# Mutating a nanobody against a Bacteroidota STAS domain-containing protein

Target, a STAS domain-containing protein from Bacteroidota: MALTITRQENTFKVEGQLNTATVSNFKTHLVLMLNCLSQITIDIDKVSKIDTSGLDAIKTLYNNAKAWNKHFAIVGEGCKDIYEELRLTSV

Starting nanobody, numbered sequentially along the chain: QVQLAETGGGLVQPGGARTLSCAASESVDEILDAGWYRQAPGKPRELVAEITSDGNTNYGDSLKGRFTISRDNAANTVNLQMNNLAPEDTALYYCNALLRKRRGIFLYWGQGTQVTVSS

A model of the two together, with the target as the first chain:
């Protein structure tokens, strides 16, 4: 198991690696949740590695949240690196 | 809990001007990218203006000559100056911001402030 997502209310705790092998499941699940909820929080404290495909998936969620008028947050270690990726390409 | 507060809405005559202001309700490490959006009854929410943390700006179509977004670092606010207002500018105006705190990145929407342009 390379990636596990555990839900507590609107918080989704992600554990493992976000890479080309795991990102499809991550994106599909969280895009569905974002569509259904007014907000989501992604907790990446237990994510050991995020590659470019993982960052692109998070960027997709951020862009969808903005387009769908939803609140969105990423918490935990490494969120600064994710901000720099989101900031450079705000599309 | 961080919230965005919009101020400056209200009733304004055609041809008039109005400045909207957006501030975080509590201290954050940084207000990063921010913008103003509007929604008129029966229409989707549309971009009015946005400003990056580096000061780069982007405007909705046909608005950049009349509307100006700016960042006030002393007040820690993001402001929208609206000039030459017309009835079609009547809408609920929303602030949206990407906020950084020590342990997270947050995309928040404000509750909106009404601008009504009426004779």
């Amino acid at each position: 198991m390379a990636l596990t997502i555990t839900r507590q209310e609107n918080t989704f705790k992600v554990e493992g690696q976000l890479n080309t092998a795991t990102v499809s499941n991550f994106k599909t699940h969280l895009v569905l949740m974002l569509n259904c909820l007014s907000q989501i929080t992604i907790d990446i404290d237990k994510v050991s590695k995020i590659d470019t495909s993982g960052l692109d998936a998070i960027k997709t969620l951020y862009n969808n949240a903005k387009a769908w008028n939803k609140h969105f947050a990423i918490v935990g270690e490494g969120c600064k690196d994710i901000y720099e990726e989101l900031r450079l390409t705000s599309v | 809990q961080v919230q965005l507060a919009e101020t400056g809405g209200g009733l304004v005559q055609p041809g008039g001007a109005r400045t909207l202001s957006c501030a975080a309700s509590e201290s954050v490490d940084e207000i990063l990218d921010a913008g103003w959006y509007r929604q008129a009854p029966g229409k989707p929410r549309e971009l009015v203006a946005e400003i990056t943390s580096d000061g780069n700006t982007n405007y909705g179509d046909s608005l950049k000559g009349r509307f100006t977004i700016s960042r006030d670092n002393a007040a820690n606010t993001v402001n929208l100056q609206m000039n030459n207002l017309a009835p079609e500018d009547t809408a609920l105006y929303y602030c949206n911001a990407l906020l950084r705190k020590r342990r997270g990145i947050f995309l928040y929407w404000g509750q909106g402030t009404q601008v009504t342009v009426s004779s």

All structures and outcomes here are computed predictions, unverified by experiment.

## Asp33 to Asn and Arg100 to Tyr

Relative to the starting design, our first baseline, Asp33 to Asn with Arg100 to Tyr seems to favor complex formation in the prediction. In the binder's CDR3, Arg100 had no stable partner, whereas Tyr100 lies against Lys80 and Tyr83 on a target helix. In CDR1, residue 33 only grazes the target before and after, but nearby Glu30 gains packing and a hydrogen bond with target Tyr83. An aromatic ring suits both a neighboring tyrosine and a lysine's hydrocarbon stem, which may explain the gain, though neither mutation is tested alone. Both enter the baseline.

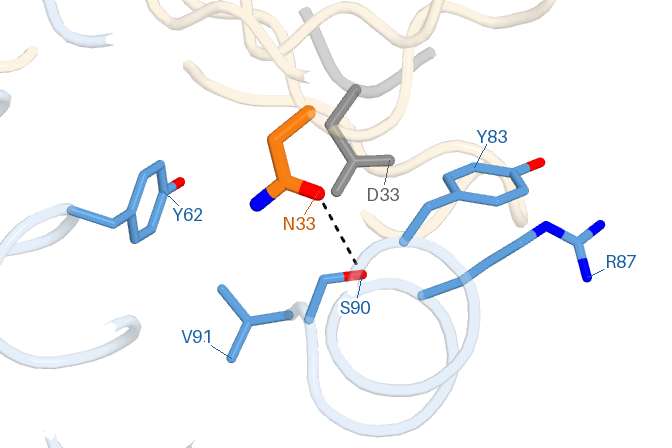
Asp33 to Asn, with the old side chain in gray, the new one in orange, and target Tyr62, Tyr83, Arg87, Ser90 and Val91 in blue. Each close-up shows one of several predicted models, with close polar atoms joined by dashes; the text follows the consensus of the predictions, so the two can differ.

## Ile105 to Val and Leu107 to Val

The mutant combining Ile105 to Val and Leu107 to Val is predicted to show much weaker binding than the baseline. These CDR3 residues keep their backbone hydrogen bonds to Ile74 and Phe72 on a target strand. However, Val105 no longer reaches target Ile82 and Leu86, and Val107 loses Ala65 and Lys66. The shorter side chains probably leave hydrophobic space unfilled, so the baseline stays.

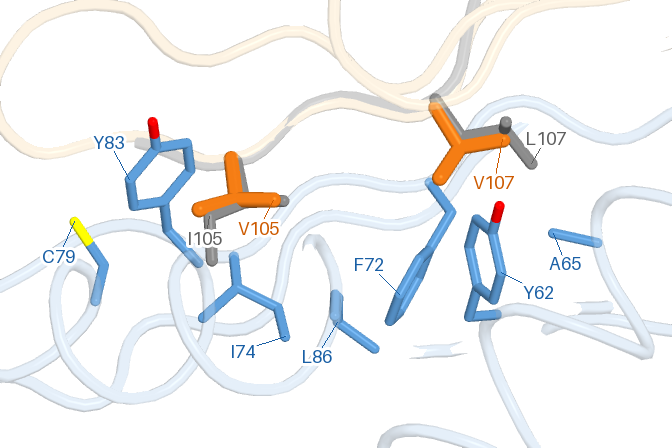
Ile105 to Val and Leu107 to Val, with target Tyr62, Ala65, Phe72, Ile74, Cys79, Tyr83 and Leu86.

## Leu98 to Phe and Tyr100 to Leu

For Leu98 to Phe with Tyr100 to Leu, the predicted consequence for complex formation is a loss. In CDR3, Phe98 keeps target Tyr62 and adds Tyr83, but Leu100 leaves Tyr83 and merely brushes Lys80. The binder's Asn33 gains hydrogen bonds to Tyr83, while its Glu30 loses both Tyr83 and a salt bridge to target Arg87. The new contacts apparently cannot replace the old arrangement, and neither mutation is kept.

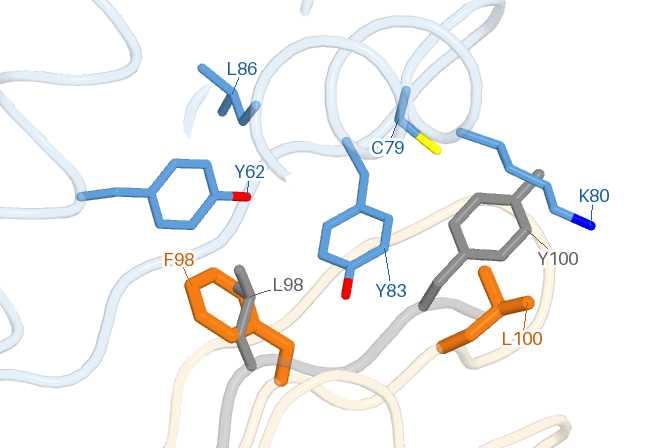
Leu98 to Phe and Tyr100 to Leu, with target Tyr62, Lys80 and Tyr83.

## Phe106 to Trp and Tyr108 to Glu

The mutant with Phe106 to Trp and Tyr108 to Glu would be expected to bind about as tightly as the baseline. Both CDR3 positions meet the target strand. Trp106 retains Ala73 but loses Val75, and Glu108 hydrogen-bonds to His71 where the tyrosine rested against it. These positions seem tolerant, and the baseline is unchanged.

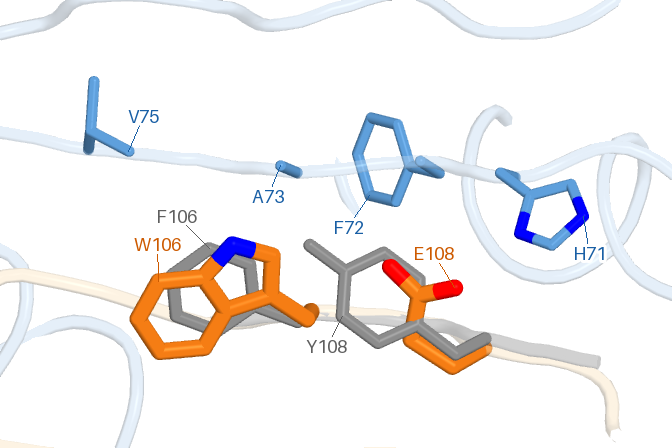
Phe106 to Trp and Tyr108 to Glu, with target His71, Phe72, Ala73 and Val75.

## Tyr100 to Ile and Gly104 to Phe

Relative to the baseline, Tyr100 to Ile with Gly104 to Phe is predicted to strongly disfavor complex formation. Ile100 holds target Tyr83 but loses Lys80. Gly104, in CDR3, only skimmed the target; Phe104 settles against Val75, which the binder's Phe106 gives up. Losing the tyrosine ring may hurt, and a bulky replacement for flexible glycine may strain the loop. Both mutations are dropped.

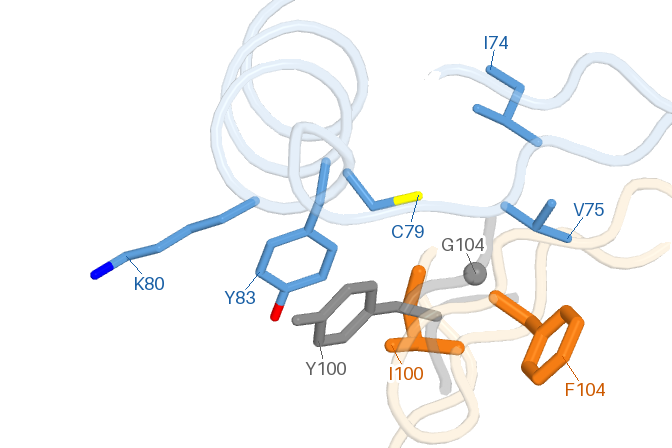
Tyr100 to Ile and Gly104 to Phe, with target Ile74, Val75, Cys79, Lys80 and Tyr83.

## Arg103 to Glu and Tyr108 to Val

With Arg103 to Glu and Tyr108 to Val, the mutant shows predicted binding on par with the baseline. In CDR3, Arg103 formed a salt bridge with target Asp45 and a backbone hydrogen bond with Gly76, both in loops. Glu103 loses these, and Val108 scarcely reaches target His71. The contacts do not explain why this costs so little, though salt bridges exposed to water often contribute only modestly. The baseline stands.

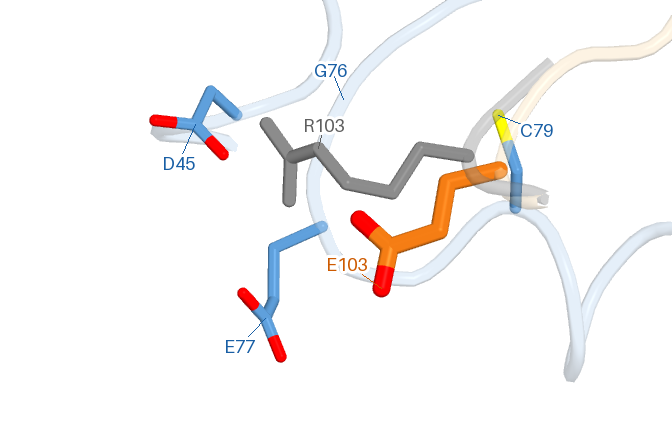
Arg103 to Glu, with target Asp45, Gly76, Glu77 and Cys79.

## Arg103 to Gly and Ile105 to Ala

Pairing Arg103 to Gly with Ile105 to Ala brings a predicted loss in complex formation. Gly103 gives up the salt bridge to target Asp45, and Ala105 loses Cys79, Ile82 and Leu86 while keeping Tyr83. Both backbone hydrogen bonds survive. Since the previous mutant tolerated losing Arg103, the missing bulk at 105 is the likelier cause. This loss is milder than the double valine mutant's, hinting that position 107 mattered there. Neither mutation is retained.

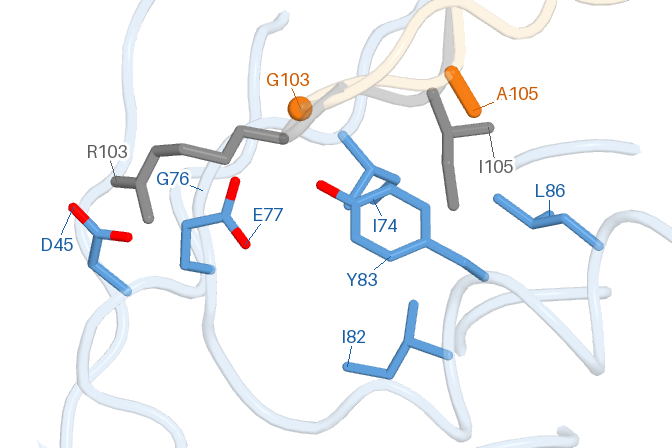
Ile105 to Ala and Arg103 to Gly, with target Asp45, Ile74, Gly76, Ile82, Tyr83 and Leu86.

## Ile105 to Phe and Tyr108 to Trp

The mutant carrying Ile105 to Phe and Tyr108 to Trp is expected to bind about as tightly as the baseline. Phe105 preserves the isoleucine's contacts and adds packing against target Ile74, while Trp108 rests on His71 as the tyrosine did. The hydrophobic patch around 105 seems to accept a ring without rewarding it, so the baseline remains.

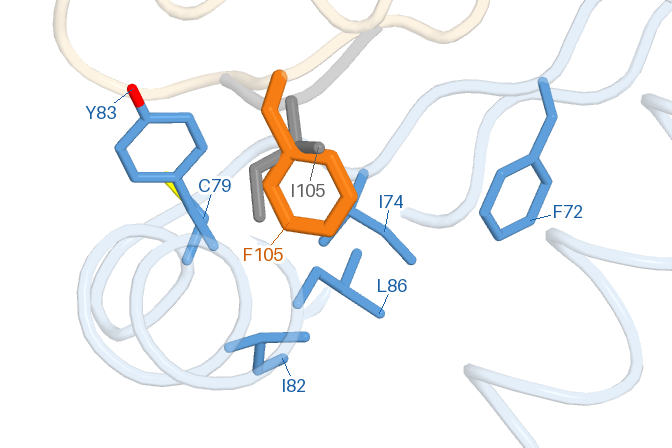
Ile105 to Phe, with target Phe72, Ile74, Cys79, Ile82, Tyr83 and Leu86.

## Leu32 to Ile and Thr52 to Asp

Relative to the baseline, Leu32 to Ile with Thr52 to Asp seems to favor the modelled complex. In CDR1, Ile32 keeps target Tyr83 and Arg87 but releases Leu86. In CDR2, Thr52 hardly met the target's C-terminal Val91, whereas Asp52 lies against it and hydrogen-bonds to its backbone. The binder's Glu50 also reaches Val91, and its Asn33 gains a hydrogen bond to target Tyr62. A closer hold on the target's tail may help, though the credit cannot be divided. Both mutations join the baseline.

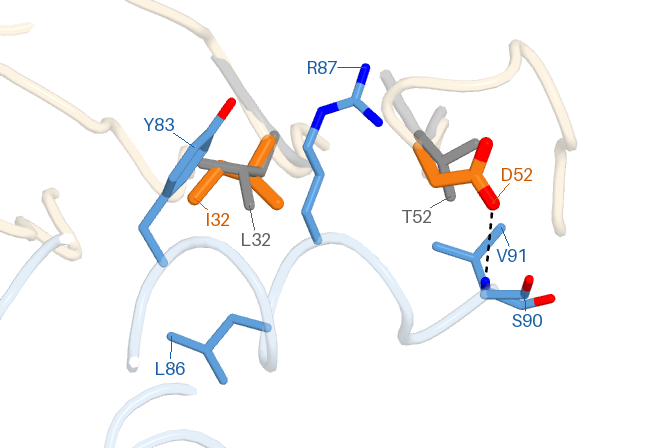
Leu32 to Ile and Thr52 to Asp, with target Tyr83, Leu86, Arg87, Ser90 and Val91.

## Glu30 to Val and Arg103 to His

The mutant with Glu30 to Val and Arg103 to His is predicted to match the baseline in binding. Val30 still leans on target Tyr83, without the hydrogen bond to it or the salt bridge to Arg87. His103 loses salt bridges to target Asp45 and Glu77, but touches Glu77 and keeps the backbone bond to Gly76. These charge pairs appear dispensable, and the baseline holds.

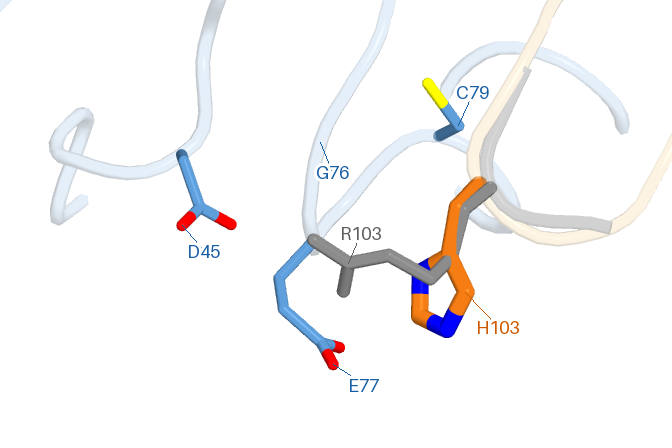
Arg103 to His, with target Asp45, Gly76, Glu77 and Cys79.

## Ile32 to Leu and Gly104 to Leu

For Ile32 to Leu with Gly104 to Leu, the computed effect on complex formation is a loss. The restored Leu32 meets target Tyr83 and Arg87, as isoleucine did. Leu104 takes over target Val75 from the binder's Phe106, echoing Phe104, and framework Tyr37 loses its hydrogen bond to target Lys66. Hydrophobic bulk at 104 may unsettle the loop, although the reversion at 32 could also contribute. Both are discarded.

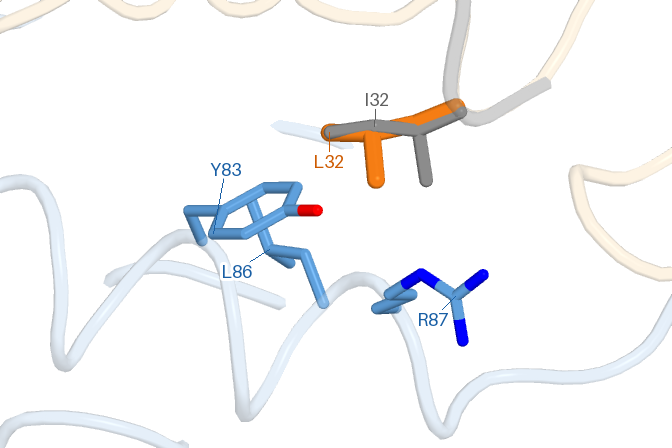
Ile32 to Leu, with target Tyr83, Leu86 and Arg87.

## Ser53 to Ala and Leu107 to Phe

The mutant with Ser53 to Ala and Leu107 to Phe is expected to bind more tightly than the baseline. In CDR2, Ala53 nestles against target Arg87, which serine only grazed, and neighboring Asp54 gains a salt bridge to that arginine. Phe107 meets the same target residues as leucine: Tyr62, Ala65, Lys66 and Phe72. Its ring may fill this partly aromatic site better, though either mutation could drive the gain. Both are carried forward, despite Asp52 losing its hydrogen bond to target Val91.

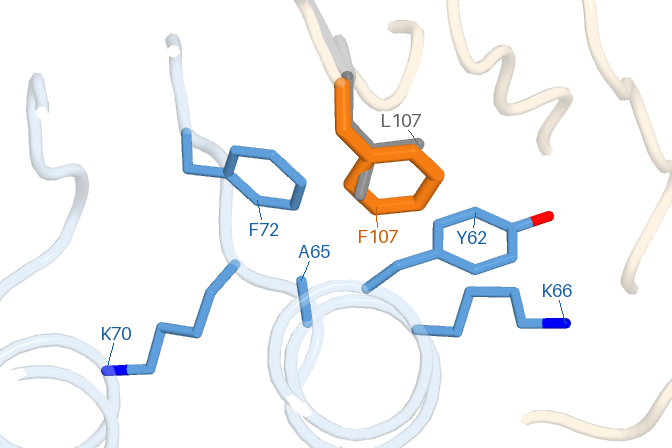
Leu107 to Phe, with target Tyr62, Ala65, Lys66, Lys70 and Phe72.

## Asp54 to Glu and Gly104 to Asn

Relative to the baseline, Asp54 to Glu with Gly104 to Asn seems to leave predicted complex formation essentially unaffected. The longer Glu54 loses the salt bridge to target Arg87. Asn104, like glycine, only skims target Ile74, Val75 and Cys79. Glycine is therefore apparently not essential, perhaps because asparagine also adopts unusual backbone angles readily. The baseline is kept.

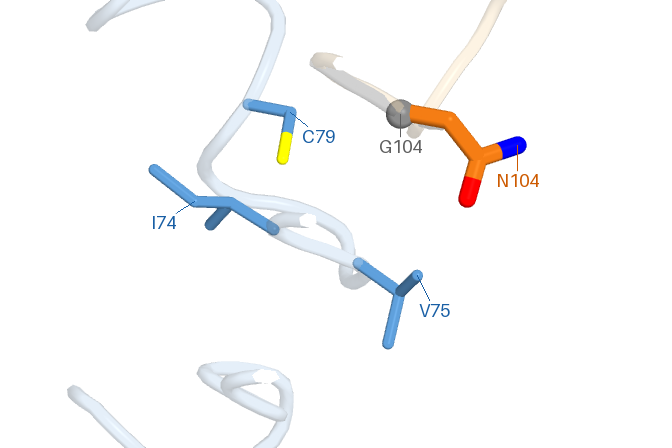
Gly104 to Asn, with target Ile74, Val75 and Cys79.

## Glu50 to Asp and Tyr100 to Gly

The mutant with Glu50 to Asp and Tyr100 to Gly is predicted to bind more weakly than the baseline. In CDR2, the shorter Asp50 loses the salt bridge to target Lys66 and finds no lasting partner. Gly100 has no side chain to cover target Lys80 and Tyr83. Either loss could be responsible, and neither mutation is adopted.

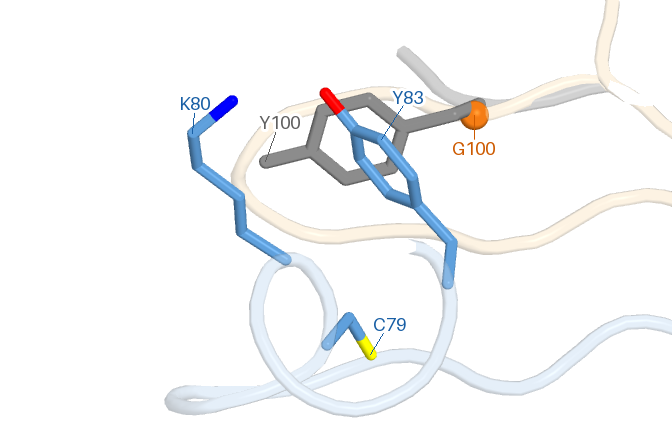
Tyr100 to Gly, with target Cys79, Lys80 and Tyr83.

## Glu30 to Ile and Phe107 to Glu

Combining Glu30 to Ile with Phe107 to Glu gives a predicted loss in complex formation. Ile30 retains only packing against target Tyr83, much like the tolerated Val30. Glu107 stays beside target Tyr62 and Phe72 and adds a hydrogen bond to the Phe72 backbone, but loses Ala65 and Lys66. A charge in this largely hydrophobic site is the more probable cause. The baseline is unchanged.

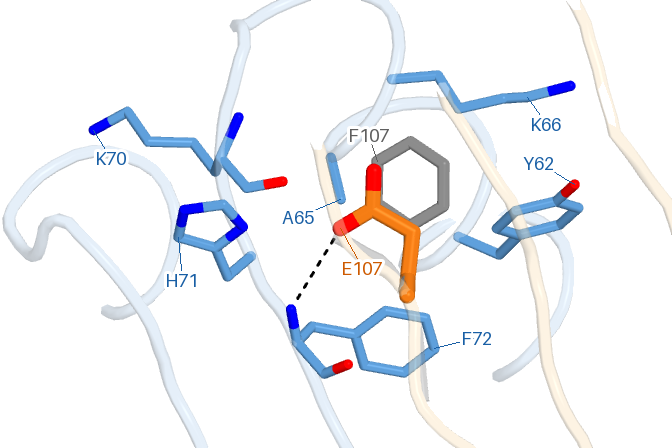
Phe107 to Glu, with target Tyr62, Ala65, Lys66, His71 and Phe72.

## Glu30 to Asp and Tyr108 to Lys

The mutant with Glu30 to Asp and Tyr108 to Lys would be expected to bind about as tightly as the baseline. Asp30 preserves the hydrogen bond to target Tyr83 and the salt bridge to Arg87. Lys108 makes only faint contact with target His71, again suggesting that this position matters little. Neither mutation is taken up.

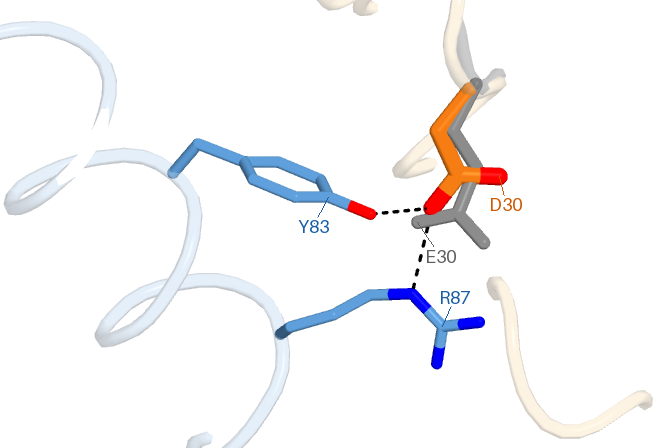
Glu30 to Asp, with target Tyr83 and Arg87.

## The final design

The best design carries Leu32 to Ile, Asp33 to Asn, Thr52 to Asp, Ser53 to Ala, Arg100 to Tyr and Leu107 to Phe. It is predicted to bind far better than the starting nanobody, with a confidently modelled interface.

Final sequence: QVQLAETGGGLVQPGGARTLSCAASESVDEIINAGWYRQAPGKPRELVAEIDADGNTNYGDSLKGRFTISRDNAANTVNLQMNNLAPEDTALYYCNALLYKRRGIFFYWGQGTQVTVSS

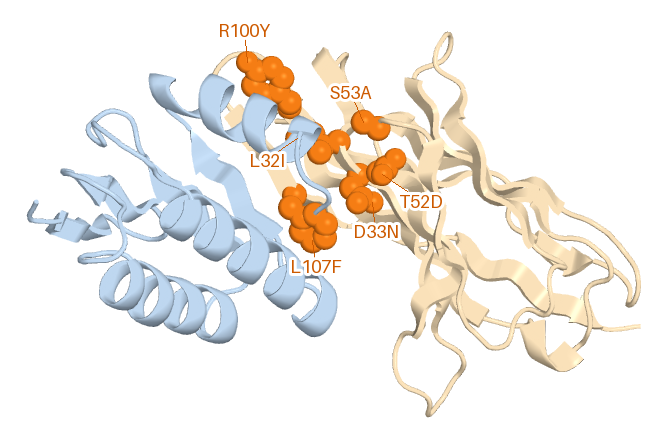
The final complex, with the target in pale blue, the binder in pale orange and the side chains that differ from the start as orange spheres.

## What this target wants from a binder

The predictions favor a CDR3 that pairs its backbone with the target strand at Phe72 and Ile74 and sets large hydrophobic side chains against the neighboring helices. That means Ile or Phe at binder position 105, facing Cys79, Ile82 and Tyr83, and Phe or Leu at 107, facing Tyr62, Ala65, Lys66 and Phe72. They also favor Tyr at 100, across target Lys80 and Tyr83; every mutant replacing it fares worse, though always alongside another mutation.

Around target Tyr83, Arg87 and Val91, the favored binder combination is Ile32, Asn33, Asp52 and Ala53, with individual contributions unresolved. The binder's Glu50 is worth keeping for its reach to target Lys66. Binder positions 30, 54, 103, 106 and 108 tolerate substitution, and the salt bridges at 30, 54 and 103 seem optional.

The predictions argue against shrinking 105 or 107, placing an acidic side chain at 107, removing the ring at 100, or adding hydrophobic bulk at 104, where Gly or Asn suffices.